The starting design was a 115-residue nanobody (VHH) directed at an SCP-2 family sterol carrier protein from Kushneria. It had no well-defined place on the target, as the prediction did not settle on a way of docking it. Every structure and every effect on binding described here was computed, and none was measured.

Target sequence: MVDTAPLIAKLHERFDAEAAAGVQETLQLELNEGPRYFVVIDDGTLNVQEGVHDAPSVTLMTDTRTFERLINKELGGMQAVMSGKVRARGDIMLASRLTRLFRRSQDT

Starting nanobody: QVQLQESGGGLVQAGGSLRLSCAASGSFLSNSFMTWYRQAPGKQREWVATMDQNGDTNYASSVEGRFTLSRDNAKNTVYLQMNSLKPEDTAVYYCNLLDDEGDYWGQGTQVTVSS

The two are predicted to dock like this:
């Protein structure tokens, strides 16, 4: 069983509150393993909860390894969608913008 | 350079229909996601509908069953057929193209639905 908690912790560590000013979005994350999560971004704050949101702005469906590569900037978002490693429903532009709300780790 | 041009907006009575067009140049629709957004005065931009690179469509719940996306690859144009229009559909409608190099916006077309 893959532990997804470290991936979620990376989101908190890399979140750029200044970049997220004025953003109000909900992302549903459907991983192939572990809990389902939803991410609420509200004007520079980040909340990640286990479960399913009733009305997310966008849903991303992928596996934990692909998601880790996306977080680590080892795989581009459009690359992932075009190769079928990520499926997205809803506000596709939000999915494209999400990487810009998070920083690379040690490269800052 | 990718450019998008929306057209087809106007004034229509509630219950009426309009067809919006978004013509693209500099990129092919079959390699892109095409999305319609709308923004009413004083409100945030709202997602309306998306067509993926395979031609599959999905819609916001507020318009599902009333709005239909289609495309004409020969004209490199996406259409949004809007039926059973309501006053709350009044907004500036923007098309957006997302490809592997970036995203691009049109200038918008005004839709006004009178009661």
């Amino acid at each position: 069983m893959v532990d997804t908690a470290p991936l979620i912790a990376k989101l908190h560590e890399r979140f750029d509150a200044e970049a997220a000013a004025g953003v109000q979005e909900t992302l549903q994350l459907e991983l192939n393993e572990g809990p389902r999560y939803f991410v609420v971004i509200d004007d520079g704050t980040l909340n990640v909860q286990e479960g399913v949101h009733d009305a997310p702005s966008v849903t991303l469906m992928t596996d934990t390894r692909t998601f880790e590569r996306l977080i680590n900037k080892e795989l581009g978002g459009m690359q992932a969608v075009m190769s079928g490693k990520v499926r997205a429903r809803g506000d596709i532009m939000l999915a494209s913008r999400l990487t810009r709300l998070f920083r690379r780790s040690q490269d800052t | 350079q990718v450019q998008l041009q929306e057209s087809g907006g106007g004034l229509v009575q509630a219950g009426g229909s309009l067809r919006l067009s978004c013509a693209a140049s500099g990129s092919f629709l079959s390699n892109s996601f095409m999305t319609w957004y709308r923004q009413a005065p004083g409100k945030q931009r709202e997602w309306v509908a998306t067509m993926d690179q395979n031609g599959d469509t999905n819609y916001a719940s507020s318009v599902e069953g009333r709005f239909t996306l289609s495309r004409d690859n020969a004209k490199n144009t996406v259409y949004l057929q809007m039926n059973s229009l309501k006053p709350e559909d009044t907004a500036v409608y923007y098309c957006n193209l997302l490809d592997d190099e970036g995203d691009y916006w049109g200038q918008g077309t005004q839709v006004t639905v009178s009661s």

Residues are numbered sequentially along each chain, without an antibody numbering scheme. Substitutions are always in the binder, and target residues are identified as such.

## Variant 1: T50Y and L98Y

Together, T50Y in CDR2 and L98Y in CDR3 pushed predicted binding downward. Both put a large aromatic ring in place of a smaller side chain. Neither the start nor the variant docked reliably, so contacts could not explain the loss. The start remained the working design.

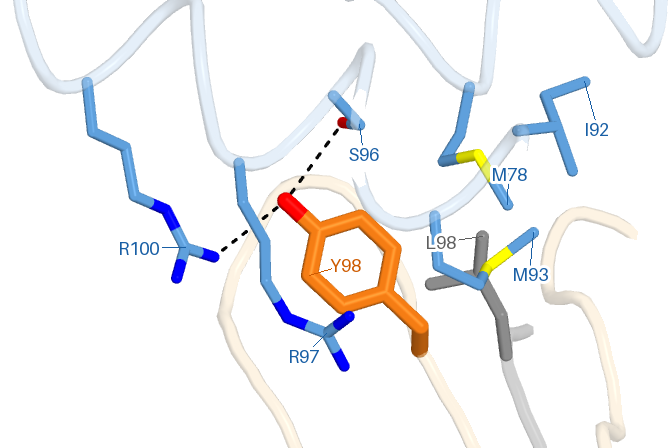
L98Y is shown near target M78, I92, M93 and S96, with the old side chain gray, the new one orange and target residues blue. Each close-up shows one of several predicted models, with close polar atoms joined by dashes; a bond that most other predictions lack is treated as absent in the text.

## Variant 2: F33W

For F33W in CDR1, the computed result was a loss of binding relative to the working design. Tryptophan kept the position aromatic while enlarging the ring system, but the complex stayed too uncertain to show why that was unhelpful. F33 was retained.

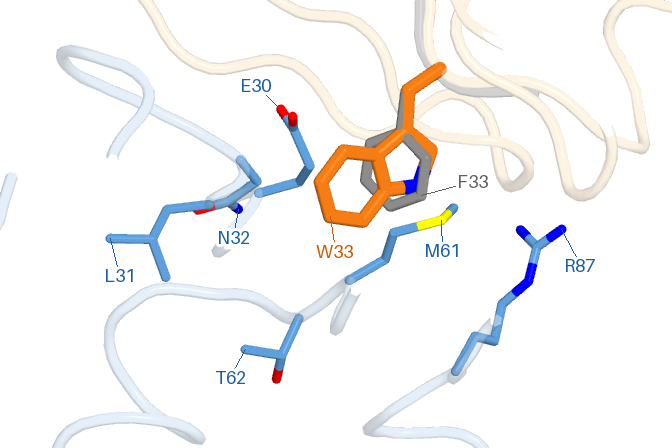
F33W is shown with target E30, N32, M61 and R87, with the old binder laid onto the new pose.

## Variant 3: F33N and D103A

The effect of F33N with D103A was predicted to be unfavorable for binding. The pair made a CDR1 aromatic position small and polar, and removed a negative charge from CDR3. There were still no dependable contacts to interpret, and both substitutions were dropped.

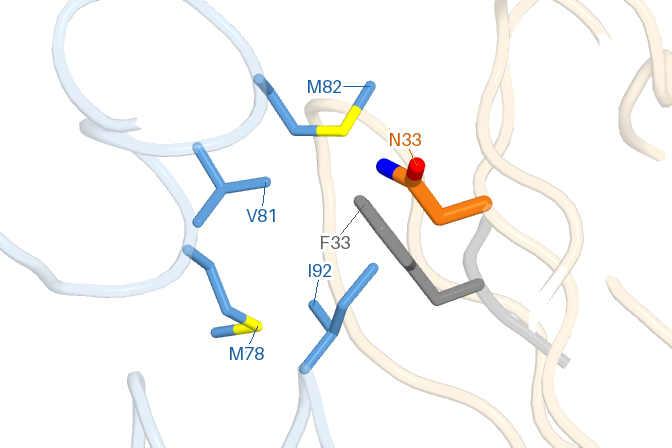
F33N is shown with target M78, V81, M82 and I92.

## Variant 4: D99V and D103F

Swapping in D99V and D103F, both in CDR3, left the nanobody a stronger binder in the prediction. A defined complex now emerged, with F103 resting against target M93 and V99 grazing target M78 and M82. These methionines lie in helices and offer a nonpolar surface, which probably suited hydrophobic side chains better than aspartates that are costly to strip of water. The share due to each substitution was unknown. Both were carried into the new working design.

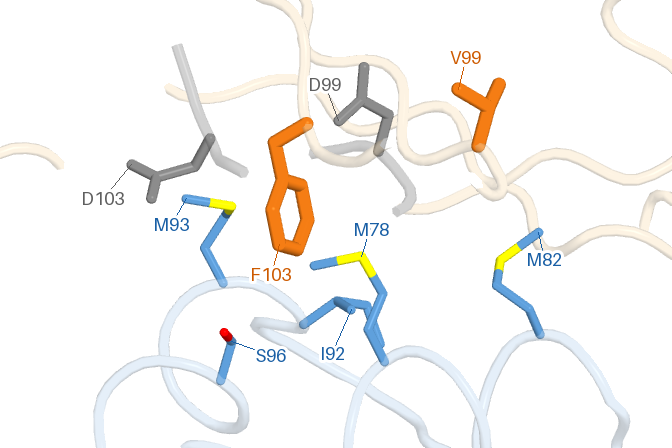
D103F and D99V are shown with target M78, M82, I92, M93 and S96.

## Variant 5: Q53F and N96Y

Relative to the working design, Q53F with N96Y made the predicted interaction much weaker. Q53 in CDR2 had lightly brushed target V81 and M82, and N96 in CDR3 had lain against target M93. With the aromatic replacements, the docking became uncertain again. Either ring may have been too bulky for the space, despite the nonpolar neighbors. Neither was kept.

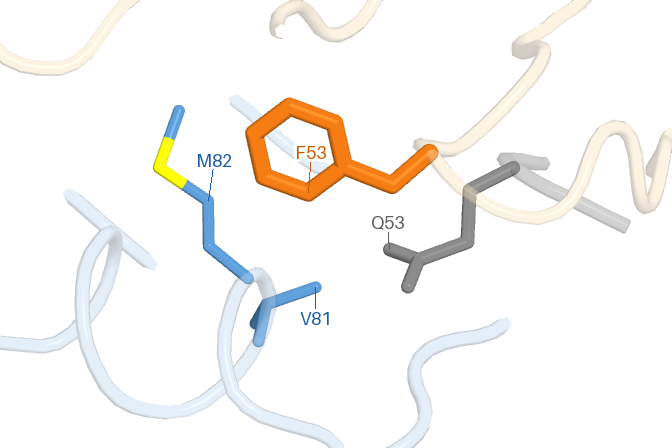
Q53F is shown with target V81 and M82.

## Variant 6: T50E and D100M

T50E and D100M together drove predicted binding sharply down. T50 had formed a hydrogen bond to the backbone of target G90, in a loop, while D100 in CDR3 had only skimmed target M78 and M82. The variant had no dependable binding position. A longer, charged glutamate could have disrupted the close approach to the loop, although the methionine could not be cleared of blame. Both were discarded.

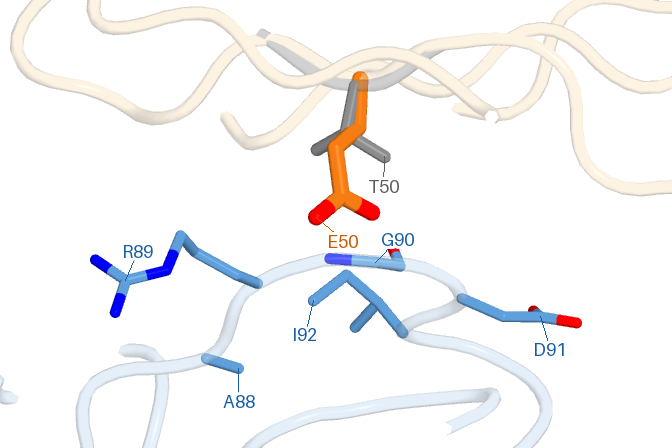
T50E is shown with target R89, G90, D91 and I92, with the variant laid onto the earlier design's pose.

## Variant 7: T50I

With T50I alone, the computed result was a large loss of binding against the working design. Isoleucine is branched like threonine, but it is larger and lacks the hydroxyl needed for the hydrogen bond to target G90. The defined complex disappeared, suggesting that this position needed a small side chain able to bond to the loop. T50 stayed.

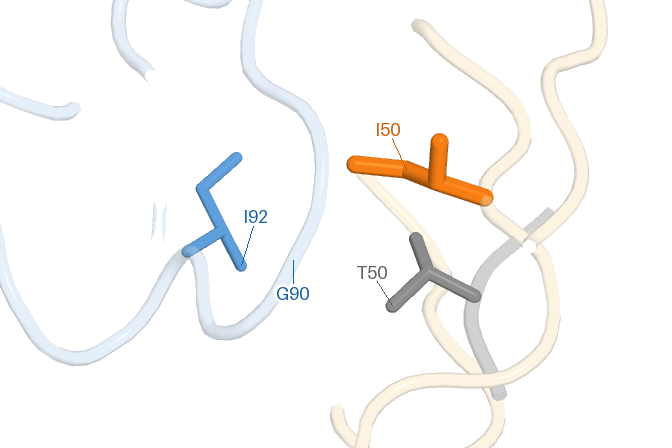
T50I is shown with target G90 and I92.

## Variant 8: T50R and L98W

The predicted effect of T50R with L98W was strongly unfavorable for binding. T50 had bonded to target G90 and L98 had nestled against target M78 and M82, whereas the variant could not be placed with any certainty. Arginine can donate hydrogen bonds but is far longer than threonine. Given the T50I result, that change might have been enough, so little was learned about tryptophan. The pair was dropped.

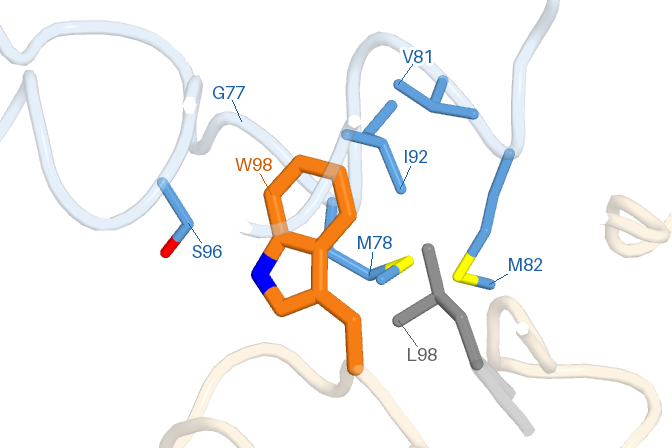
L98W is shown with target M78, V81, M82, I92 and S96.

## Variant 9: L98V

Introducing L98V left the nanobody about as good a binder in the prediction. Valine sat against target M78 and M82, just as leucine had. The patch apparently accepted a smaller aliphatic side chain, but with no clear benefit, and the working design kept L98.

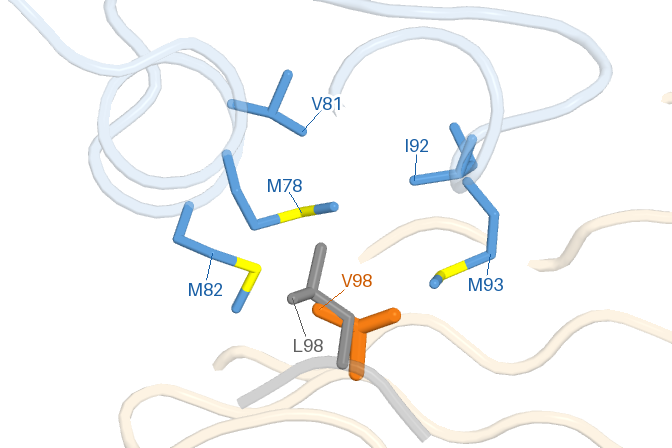
L98V is shown with target M78, V81, M82, I92 and M93.

## Variant 10: Q53S and N58I

Compared with the working design, Q53S and N58I in CDR2 made the modelled interaction far weaker. Q53 had made only slight contact, but N58 had leaned on target R89 and hydrogen-bonded to the backbone of target G90. No reliable docking survived. Loss of the asparagine amide was the likelier cause, although the pair did not isolate it. Neither substitution was retained.

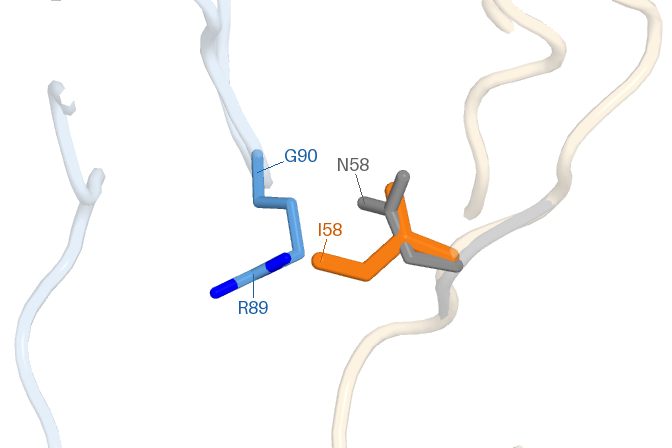
N58I is shown with target R89 and G90, with the variant laid onto the earlier design's pose.

## Variant 11: V99A and F103E

V99A with F103E sent predicted binding steeply downward. V99 had been at the edge of target M78 and M82, and F103 against target M93. Shrinking one and making the other acidic left the complex undefined, as it had been with aspartates at both sites. This supported the idea that this part of CDR3 needed nonpolar bulk. V99 and F103 stayed.

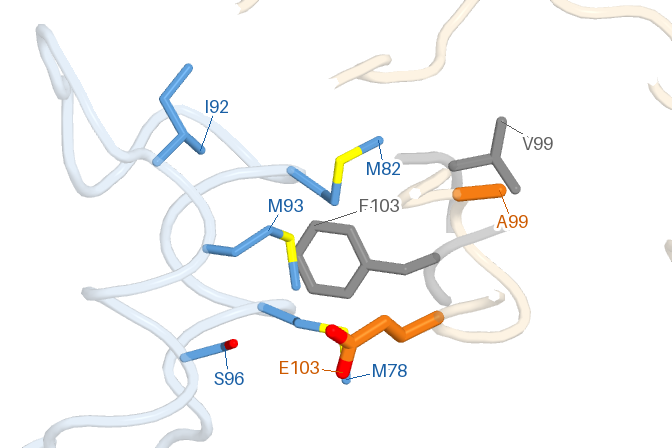
F103E and V99A are shown with target M78, M82, I92, M93 and S96.

## Variant 12: S32Y and L98M

For S32Y in CDR1 with L98M in CDR3, the computed result was a gain in binding over the working design. S32 had made no consistent contact, while Y32 just reached target M82. M98 kept leucine's contacts with target M78 and M82 and added target V81 and I92, plausibly because its flexible, unbranched chain could follow the surface. Binder N31 and Q53 also gained hydrogen bonds to the backbone of target M82 and V81, respectively. The credit could not be divided, and both substitutions entered the working design.

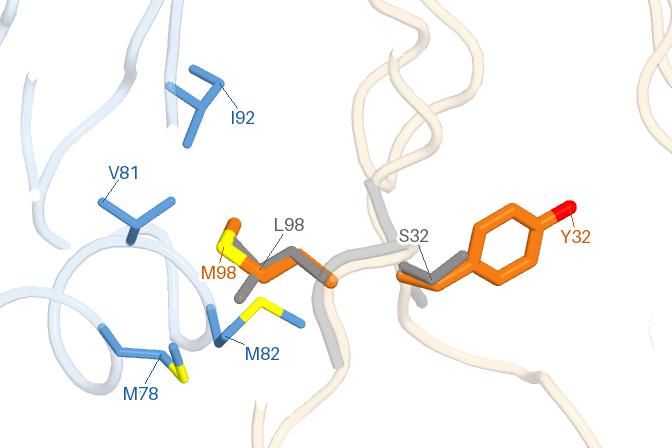
L98M and S32Y are shown with target M78, V81, M82 and I92.

## Variant 13: N31I

The effect of N31I in CDR1 was favorable for predicted binding. Isoleucine gave up the hydrogen bond to target M82 and made no lasting contact of its own. Instead, Y32 settled onto target V81 and M82, and F33 gained target A88. Meanwhile F33 and M98 lost their hold on target M82, and Q53 lost its bond to target V81. The benefit thus seemed indirect, perhaps from a shift that seated the CDR1 aromatics better. N31I was carried forward.

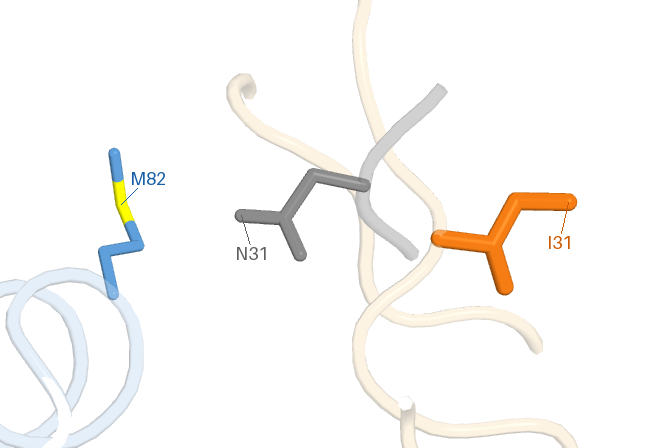
N31I is shown with target M82.

## Variant 14: G102A

Swapping in G102A in CDR3 left predicted binding about the same. Alanine, like glycine, only grazed target M78, and neighboring binder E101 came to rest against target M82. The extra methyl group appeared to be tolerated at this peripheral site without adding much. The working design kept G102.

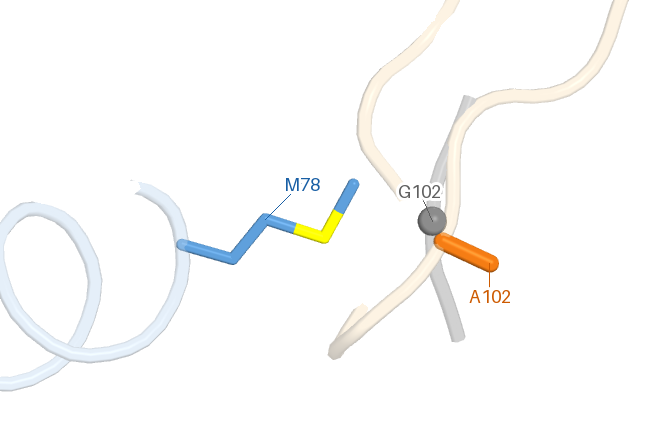
G102A is shown with target M78.

## Variant 15: N58A and M98R

Relative to the working design, N58A with M98R made the predicted interaction much weaker. Alanine removed the amide that had bonded to target G90 and lain along target R89. Arginine brought a charge to the position that had covered nonpolar target M78 and V81. Either could explain why the docking lost its definition, and neither was kept.

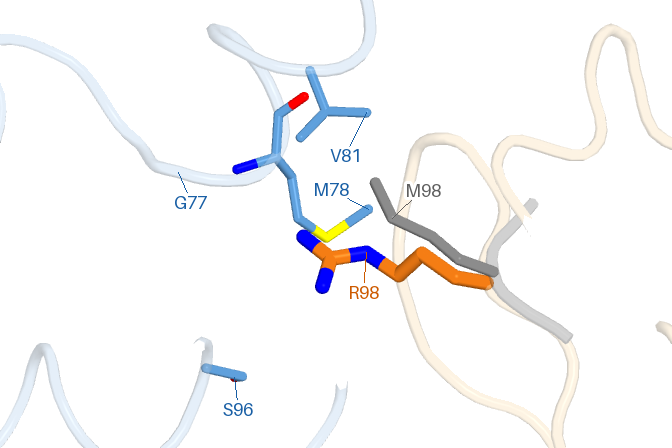
M98R is shown with target G77, M78, V81 and S96, with the variant laid onto the earlier design's pose.

## Variant 16: T35P

T35P, at the end of CDR1, lowered predicted binding. The faint contact of T35 with target I92 disappeared, and binder N96 lost its contact with target M93. Proline lacks a backbone NH and restricts the chain, so it may have disturbed the local structure that positioned N96. T35 was retained.

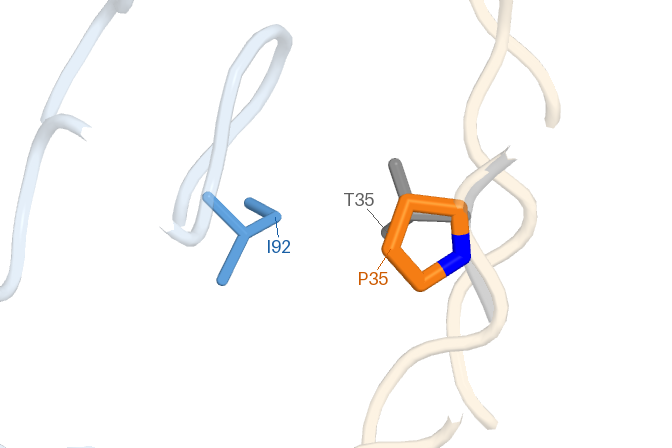
T35P is shown with target I92.

## The resulting design

The best design was variant 13, carrying N31I, S32Y, L98M, D99V and D103F. Its predicted binding was far better than that of the start, and its interface was modelled with confidence.

Final nanobody: QVQLQESGGGLVQAGGSLRLSCAASGSFLSIYFMTWYRQAPGKQREWVATMDQNGDTNYASSVEGRFTLSRDNAKNTVYLQMNSLKPEDTAVYYCNLMVDEGFYWGQGTQVTVSS

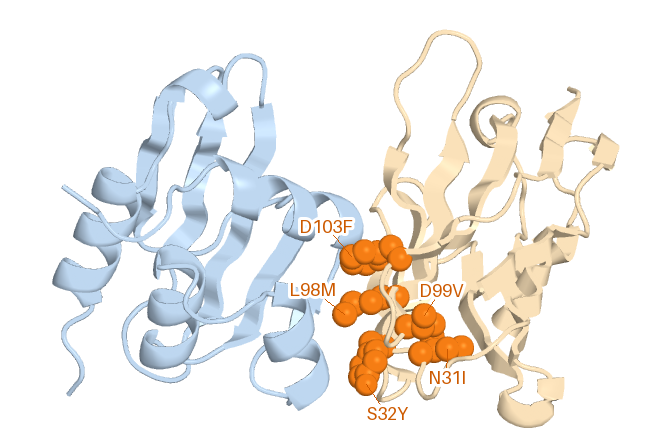
The whole final complex is shown with the target pale blue, the binder pale orange and the side chains that differ from the start as orange spheres.

## What the predictions favored

The predictions favored nonpolar cover for the target's helical patch. Binder Y32 covered target V81 and M82, F33 met target V81, A88 and I92, and M98 lay on target M78 and V81. F103 contacted target I92, M93 and S96, with binder N96 and framework W105 also against target M93. Aromatics suited positions 32, 33 and 103, and an uncharged, nonaromatic chain suited position 98. Isoleucine was preferred to asparagine at 31, apparently indirectly.

The target's neighboring strand and loop called for polar partners. Binder T50, N58 and framework W47 hydrogen-bonded to the backbone of target G90, and framework Y37 bonded to target D91 and the backbone of target I92 and M93. Binder D52 and D56 formed salt bridges with target R87, and the T57 backbone bonded to target R89. These framework and salt-bridge contacts were never tested by substitution, nor was a possible repulsion between binder R45 and target R97.

Above all, the predictions favored keeping the small hydroxyl-bearing T50, since every variant that replaced it fared worse. They also argued against proline at 35. With less certainty, because the changes came in pairs, they disfavored losing the N58 amide, acids at 99 and 103, a charge or large ring at 98, and added aromatic bulk at 53 and 96.